# Substitutions in a minibinder against a four helix bundle protein

The target is a four helix bundle protein from Bacteroidota.

Target sequence: MLDRPYTELLVWQRSRALVALMYDLTRAFPREELLGLTNQMRRAAVSVPSNIAEGCGRQHARDTIQFLFVARGSLFELETQCYLAADQ

Starting binder sequence: MSKKLKKALKEVKKLRKAVEKNAKLQEEEYGRIAEELLKSGKITPDDDADKYIPSYVLKKNFEKVDKEYKD

All structures and binding outcomes here come from computation, not measurement.

## p.Val19Asp

Binder Val19, in helix 1, rests against target Ala71, Arg72 and Leu75. What's p.Val19Asp likely to do to binding?

Prediction: Likely diminish it. Aspartate hydrogen-bonds to the Arg72 backbone but loses Ala71 and Leu75. Burying a charge on this largely nonpolar surface is probably costly. The starting design remains the current lead.

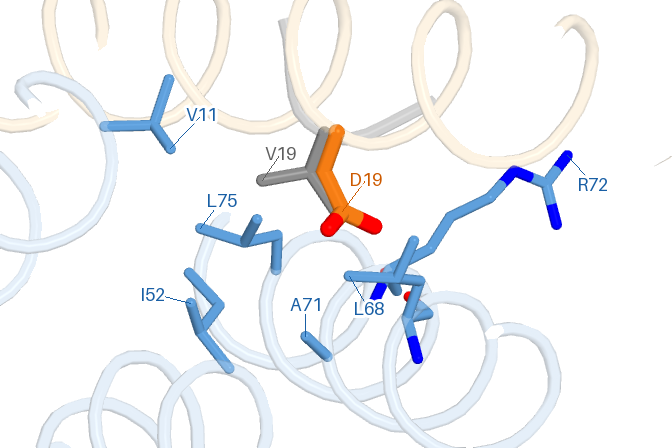
Binder p.Val19Asp (old side chain gray, new orange) with target Ala71, Arg72 and Leu75 (blue). Each close-up shows one of several predicted models, with close polar atoms joined by dashes; a bond that most other predictions lack is treated as absent in the text.

## p.Glu27Thr

Binder Glu27, in helix 1, contacts target Phe69. Does p.Glu27Thr weaken binding?

Prediction: No, modelled binding looks unaffected. Threonine only grazes target Ile65, while binder Asp48 gains a salt bridge to target Arg62, possibly offsetting lost contacts. The variant is set aside.

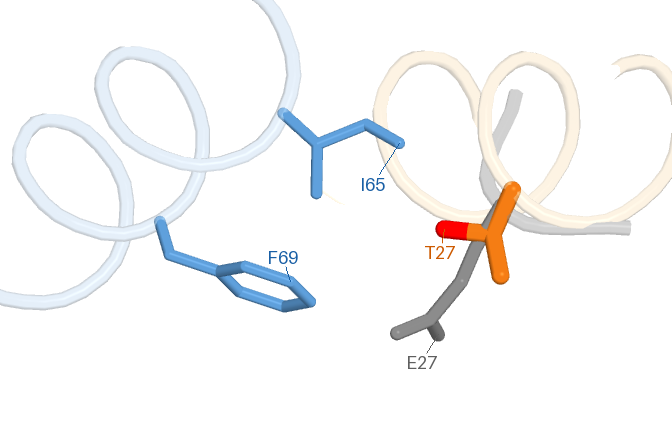
Binder p.Glu27Thr with target Ile65 and Phe69.

## p.Glu11Thr, p.Leu15Gln and p.Val19Trp

Along binder helix 1, Glu11 touches target Leu21; Leu15 meets target Arg14, Ser15, Leu18 and Leu75; and Val19 meets target Ala71, Arg72 and Leu75. Should this combination be avoided?

Prediction: Yes, expected binding drops, so it is discarded. Threonine keeps Leu21, glutamine hydrogen-bonds to the Arg14 backbone, and tryptophan also reaches target Val11, Ile52 and Leu68. Crowding by tryptophan or burial of polar glutamine may outweigh the added contacts.

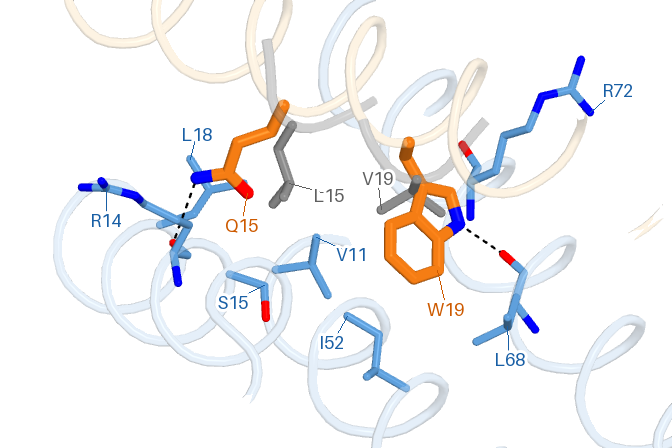
Binder p.Val19Trp and p.Leu15Gln with target Arg14, Ile52 and Leu68.

## p.Glu20Lys, p.Asn22Ser and p.Lys59Asp

Binder Glu20 and Lys59 form salt bridges with target Arg72 and Asp3 respectively, and binder Asn22 brushes target Leu68. What's the binding verdict on these substitutions?

Prediction: Indifferent, with no real change expected. Both bridges become like-charge pairings, and serine still brushes Leu68. Binder Asp59 hydrogen-bonds to the backbone of target Asp3 and Arg4, which may compensate. None is kept.

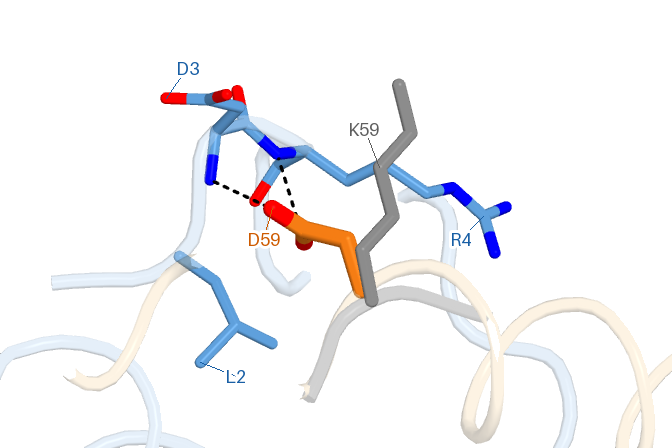
Binder p.Lys59Asp with target Leu2, Asp3 and Arg4.

## p.Glu11Arg

Binder Glu11 lies against target Leu21. What's p.Glu11Arg likely to do to binding?

Prediction: Likely nothing. Arginine keeps the Leu21 contact, suggesting that it depends on side-chain carbons more than charge. The current lead stands.

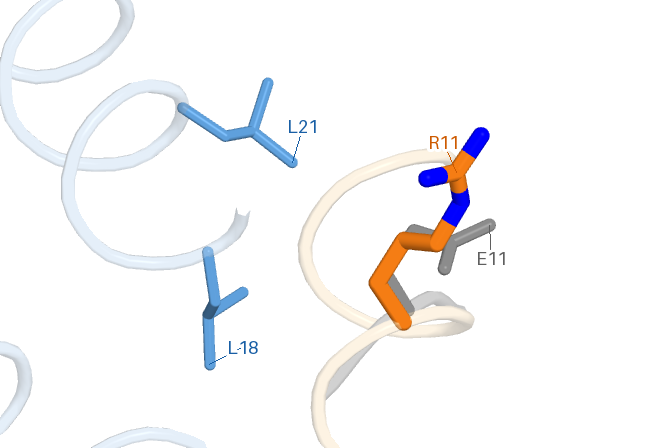
Binder p.Glu11Arg with target Leu18 and Leu21.

## p.Met1Lys, p.Glu11Ala and p.Ala23Val

Binder Met1 touches target Ala86, binder Glu11 touches target Leu21, and binder Ala23, in helix 1, faces target Leu68 and Phe69. Do these substitutions weaken binding?

Prediction: No, they are predicted to strengthen it, and this variant becomes the current lead. The new lysine and alanine make only glancing contact, while valine keeps both Leu68 and Phe69. Its extra methyl groups may cover that hydrophobic patch better, though no substitution can be credited alone.

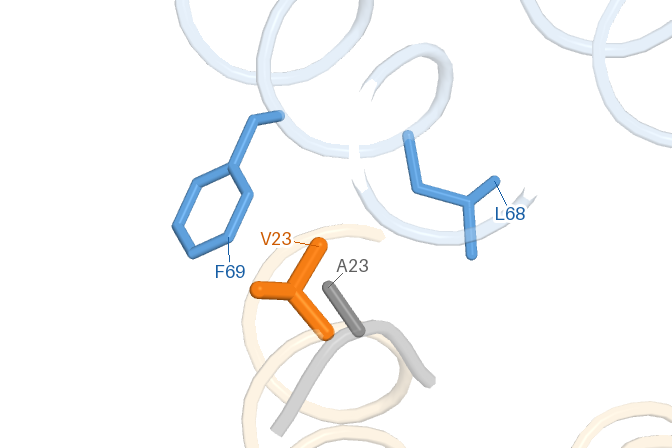
Binder p.Ala23Val with target Leu68 and Phe69.

## p.Lys70Leu

Binder Lys70, at the end of helix 2, contacts target Leu10. Should p.Lys70Leu be avoided?

Prediction: No, it boosts computed binding and joins the current lead. Leucine nestles against target Leu10 and Val11, and its backbone hydrogen-bonds to target Arg14. An uncharged, nonpolar side chain probably suits this hydrophobic pair, especially with a positive arginine nearby.

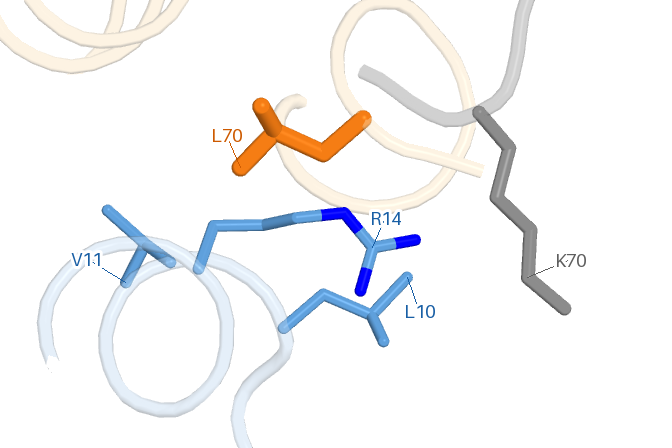
Binder p.Lys70Leu with target Leu10, Val11 and Arg14.

## p.Lys13Arg

Binder Lys13, in helix 1, touches target Glu79 and Tyr83, hydrogen-bonding to the latter. What's the binding verdict on p.Lys13Arg?

Prediction: Indifferent, with no real change predicted. Arginine retains the hydrogen bond and adds a salt bridge to Glu79, whose benefit may be cancelled by the cost of shedding water. Lysine stays.

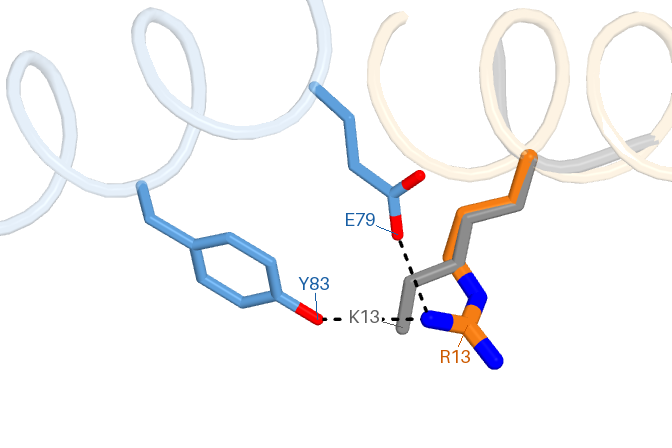
Binder p.Lys13Arg with target Glu79 and Tyr83.

## p.Glu27Leu, p.Lys59Tyr and p.Leu70Gln

Binder Glu27 meets target Phe69, binder Lys59 pairs with target Asp3, and binder Leu70 covers target Leu10 and Val11. What are these substitutions likely to do to binding?

Prediction: Likely diminish it greatly, so none is kept. The new leucine contacts target Ile65, tyrosine trades the salt bridge for target Arg4, Pro5 and Leu9, and glutamine retains only Leu10. Losing binder Leu70 is a plausible contributor, given its earlier benefit, but the other changes may share the blame.

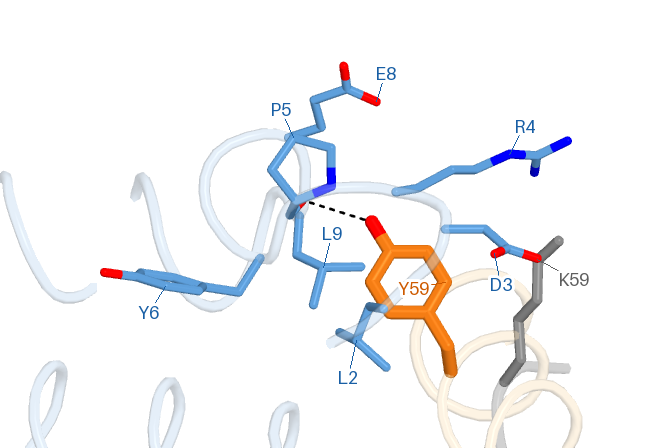
Binder p.Lys59Tyr with target Asp3, Arg4, Pro5 and Leu9.

## p.Lys4Arg, p.Leu9Phe and p.Asn22Gln

In binder helix 1, Lys4 forms a salt bridge with target Asp24, Leu9 sits against target Cys82 and Tyr83, and Asn22 skims target Leu68. Does this combination weaken binding?

Prediction: Yes, it is expected to, and it is dropped. All three positions keep their partners, but binder Lys13 loses its hold on Tyr83. The bulkier phenylalanine may disturb that neighbor, although its effect is not isolated.

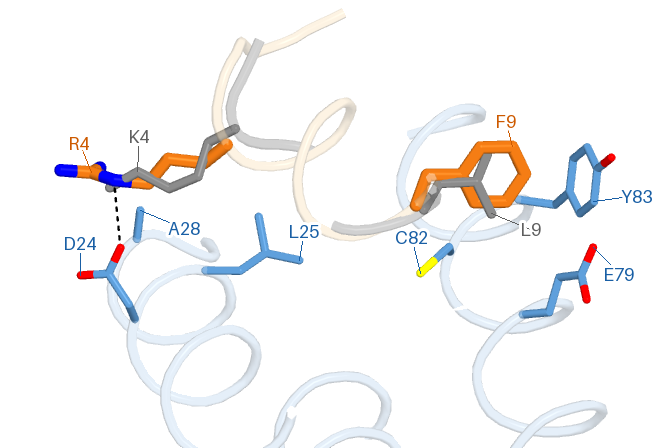
Binder p.Leu9Phe and p.Lys4Arg with target Asp24, Cys82 and Tyr83.

## p.Lys1Arg

Binder Lys1 only just reaches target Ala86 in the current lead. Should p.Lys1Arg be avoided?

Prediction: Not necessarily; it is modelled as neutral, though not adopted. Arginine grazes target Leu25, Ala28 and Pro30, so this chain end probably contributes little either way.

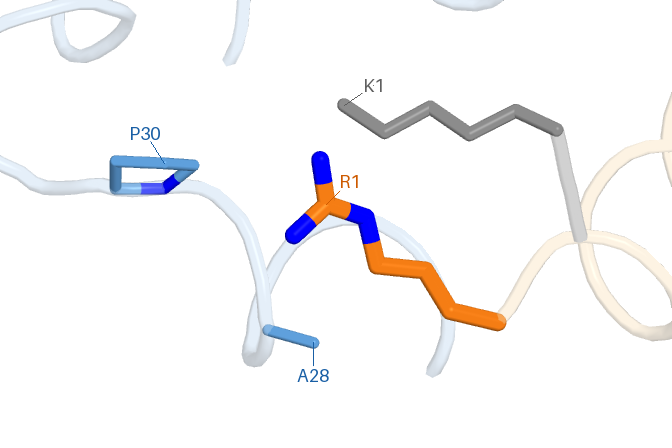
Binder p.Lys1Arg with target Ala28 and Pro30, the old binder overlaid on the new pose.

## p.Lys4Phe

Binder Lys4 pairs with the charge of target Asp24. What's the binding verdict on p.Lys4Phe?

Prediction: Indifferent, with computed binding much the same. Phenylalanine lies against target Leu21, Asp24 and Leu25, exchanging the salt bridge for packing of apparently similar worth. The current lead is unchanged.

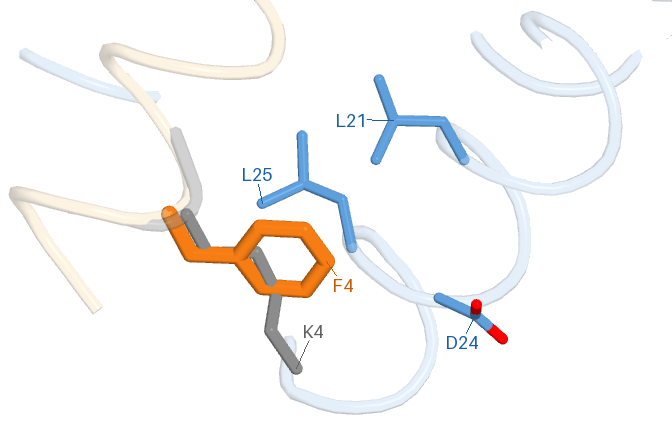
Binder p.Lys4Phe with target Leu21, Asp24 and Leu25.

## p.Lys4Asn

Binder Lys4, the partner of target Asp24, now becomes a shorter, neutral amide. What's p.Lys4Asn likely to do to binding?

Prediction: Likely nothing. Asparagine loses the bridge and merely brushes target Leu25. With so little replacing it, the bridge appears dispensable. Lysine is nevertheless retained.

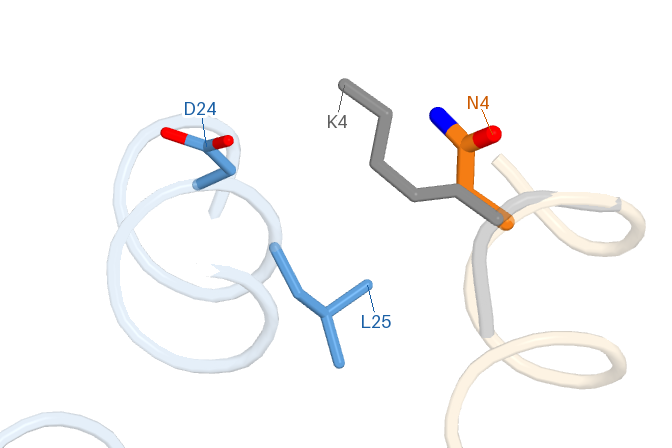
Binder p.Lys4Asn with target Asp24 and Leu25.

## p.Arg16His

Binder Arg16, in helix 1, lies across target Leu75 and Phe76 and forms a salt bridge with target Glu79. Does p.Arg16His weaken binding?

Prediction: No, predicted binding looks unaffected. Histidine preserves both hydrophobic contacts and hydrogen-bonds to Glu79, which seems an adequate replacement. The substitution is not carried forward.

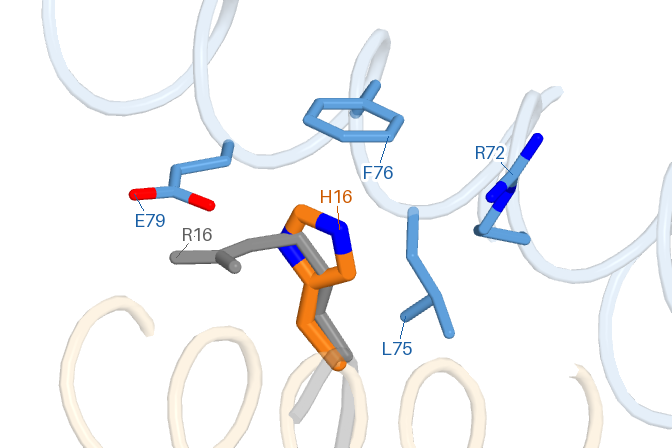
Binder p.Arg16His with target Leu75, Phe76 and Glu79.

## p.Arg16Ser, p.Ile53Leu and p.Ser55Trp

Binder Arg16 contacts target Leu75, Phe76 and Glu79, and binder loop residue Ile53 packs and shares a backbone hydrogen bond with target Ala61. Binder Ser55, in helix 2, hydrogen-bonds to target Thr64 and the target backbone from Arg58 to Ala61. Should these substitutions be avoided?

Prediction: Yes, modelled binding drops sharply, and they are discarded. The new serine keeps only Leu75, leucine loses the backbone bond, and tryptophan gives up the hydrogen-bond network to touch target Cys56. Tryptophan probably cannot fit where serine did, though the other losses may also matter.

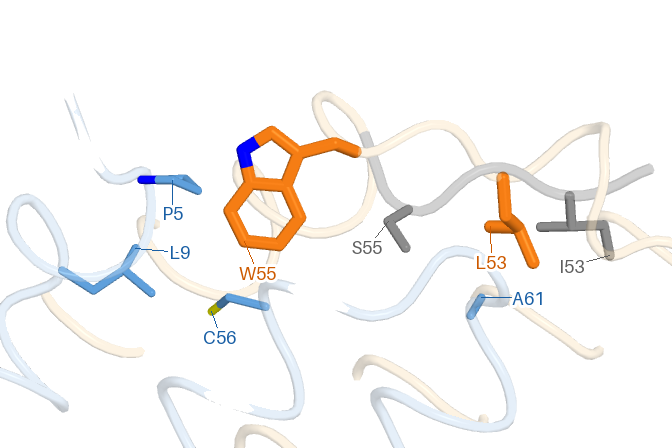
Binder p.Ser55Trp and p.Ile53Leu with target Cys56 and Ala61, the old binder overlaid on the new pose.

## p.Leu5Ile, p.Ser55Val and p.Phe62Leu

Binder Leu5 meets target Leu25, Cys82, Ala85 and Ala86, and binder Ser55 hydrogen-bonds to the target loop around Gln59. Binder Phe62, in helix 2, spans target Leu2, Leu9, Val11, Thr64 and Leu68. What's the binding verdict on this combination?

Prediction: Unfavorable, with far weaker binding expected, so the current lead stands. Isoleucine loses Cys82, valine merely touches Gln59, and the new leucine keeps only target Leu9 and Leu68. Valine lacks serine's hydroxyl, again suggesting that the hydrogen bonds matter, but reduced packing may contribute too.

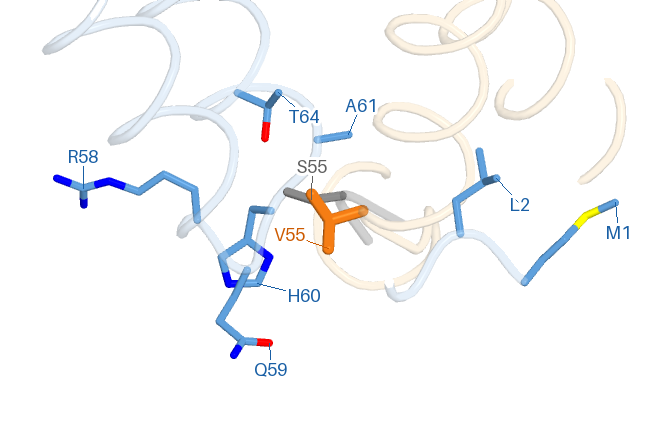
Binder p.Ser55Val with target Arg58, Gln59, His60 and Thr64.

## What this target wants from a binder

The best design overall carries p.Met1Lys, p.Glu11Ala, p.Ala23Val and p.Lys70Leu. It is predicted to bind far better than the start, with a confidently modelled interface.

Final sequence: KSKKLKKALKAVKKLRKAVEKNVKLQEEEYGRIAEELLKSGKITPDDDADKYIPSYVLKKNFEKVDKEYLD

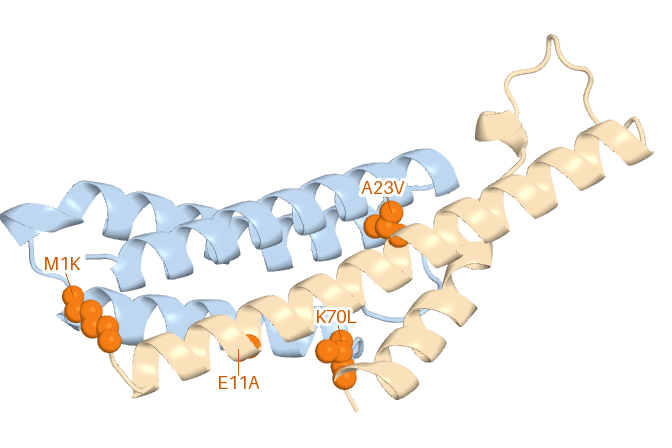
The final complex, target pale blue and binder pale orange, with side chains that differ from the start as orange spheres.

The predictions favor a nonpolar face on binder helix 1, made of Leu5, Leu9, Val12, Leu15, Val19 and Val23. Beside it, lysine or arginine at position 13 and arginine or histidine at 16 engage target Tyr83 and Glu79. On binder helix 2, they favor a small hydrogen-bonding Ser55, an aromatic Phe62 and a hydrophobic Leu70. Single substitutions support Val19 and Leu70 directly; the importance of the rest is inferred from contacts or combined changes.

Binder positions 1, 4 and 11 look tolerant, and individual salt bridges seem to matter little. The predictions disfavor aspartate at binder position 19 and, less certainly, large aromatics at 9 or 19, glutamine at 15 or 70, and any loss of the Ser55 hydrogen bonds.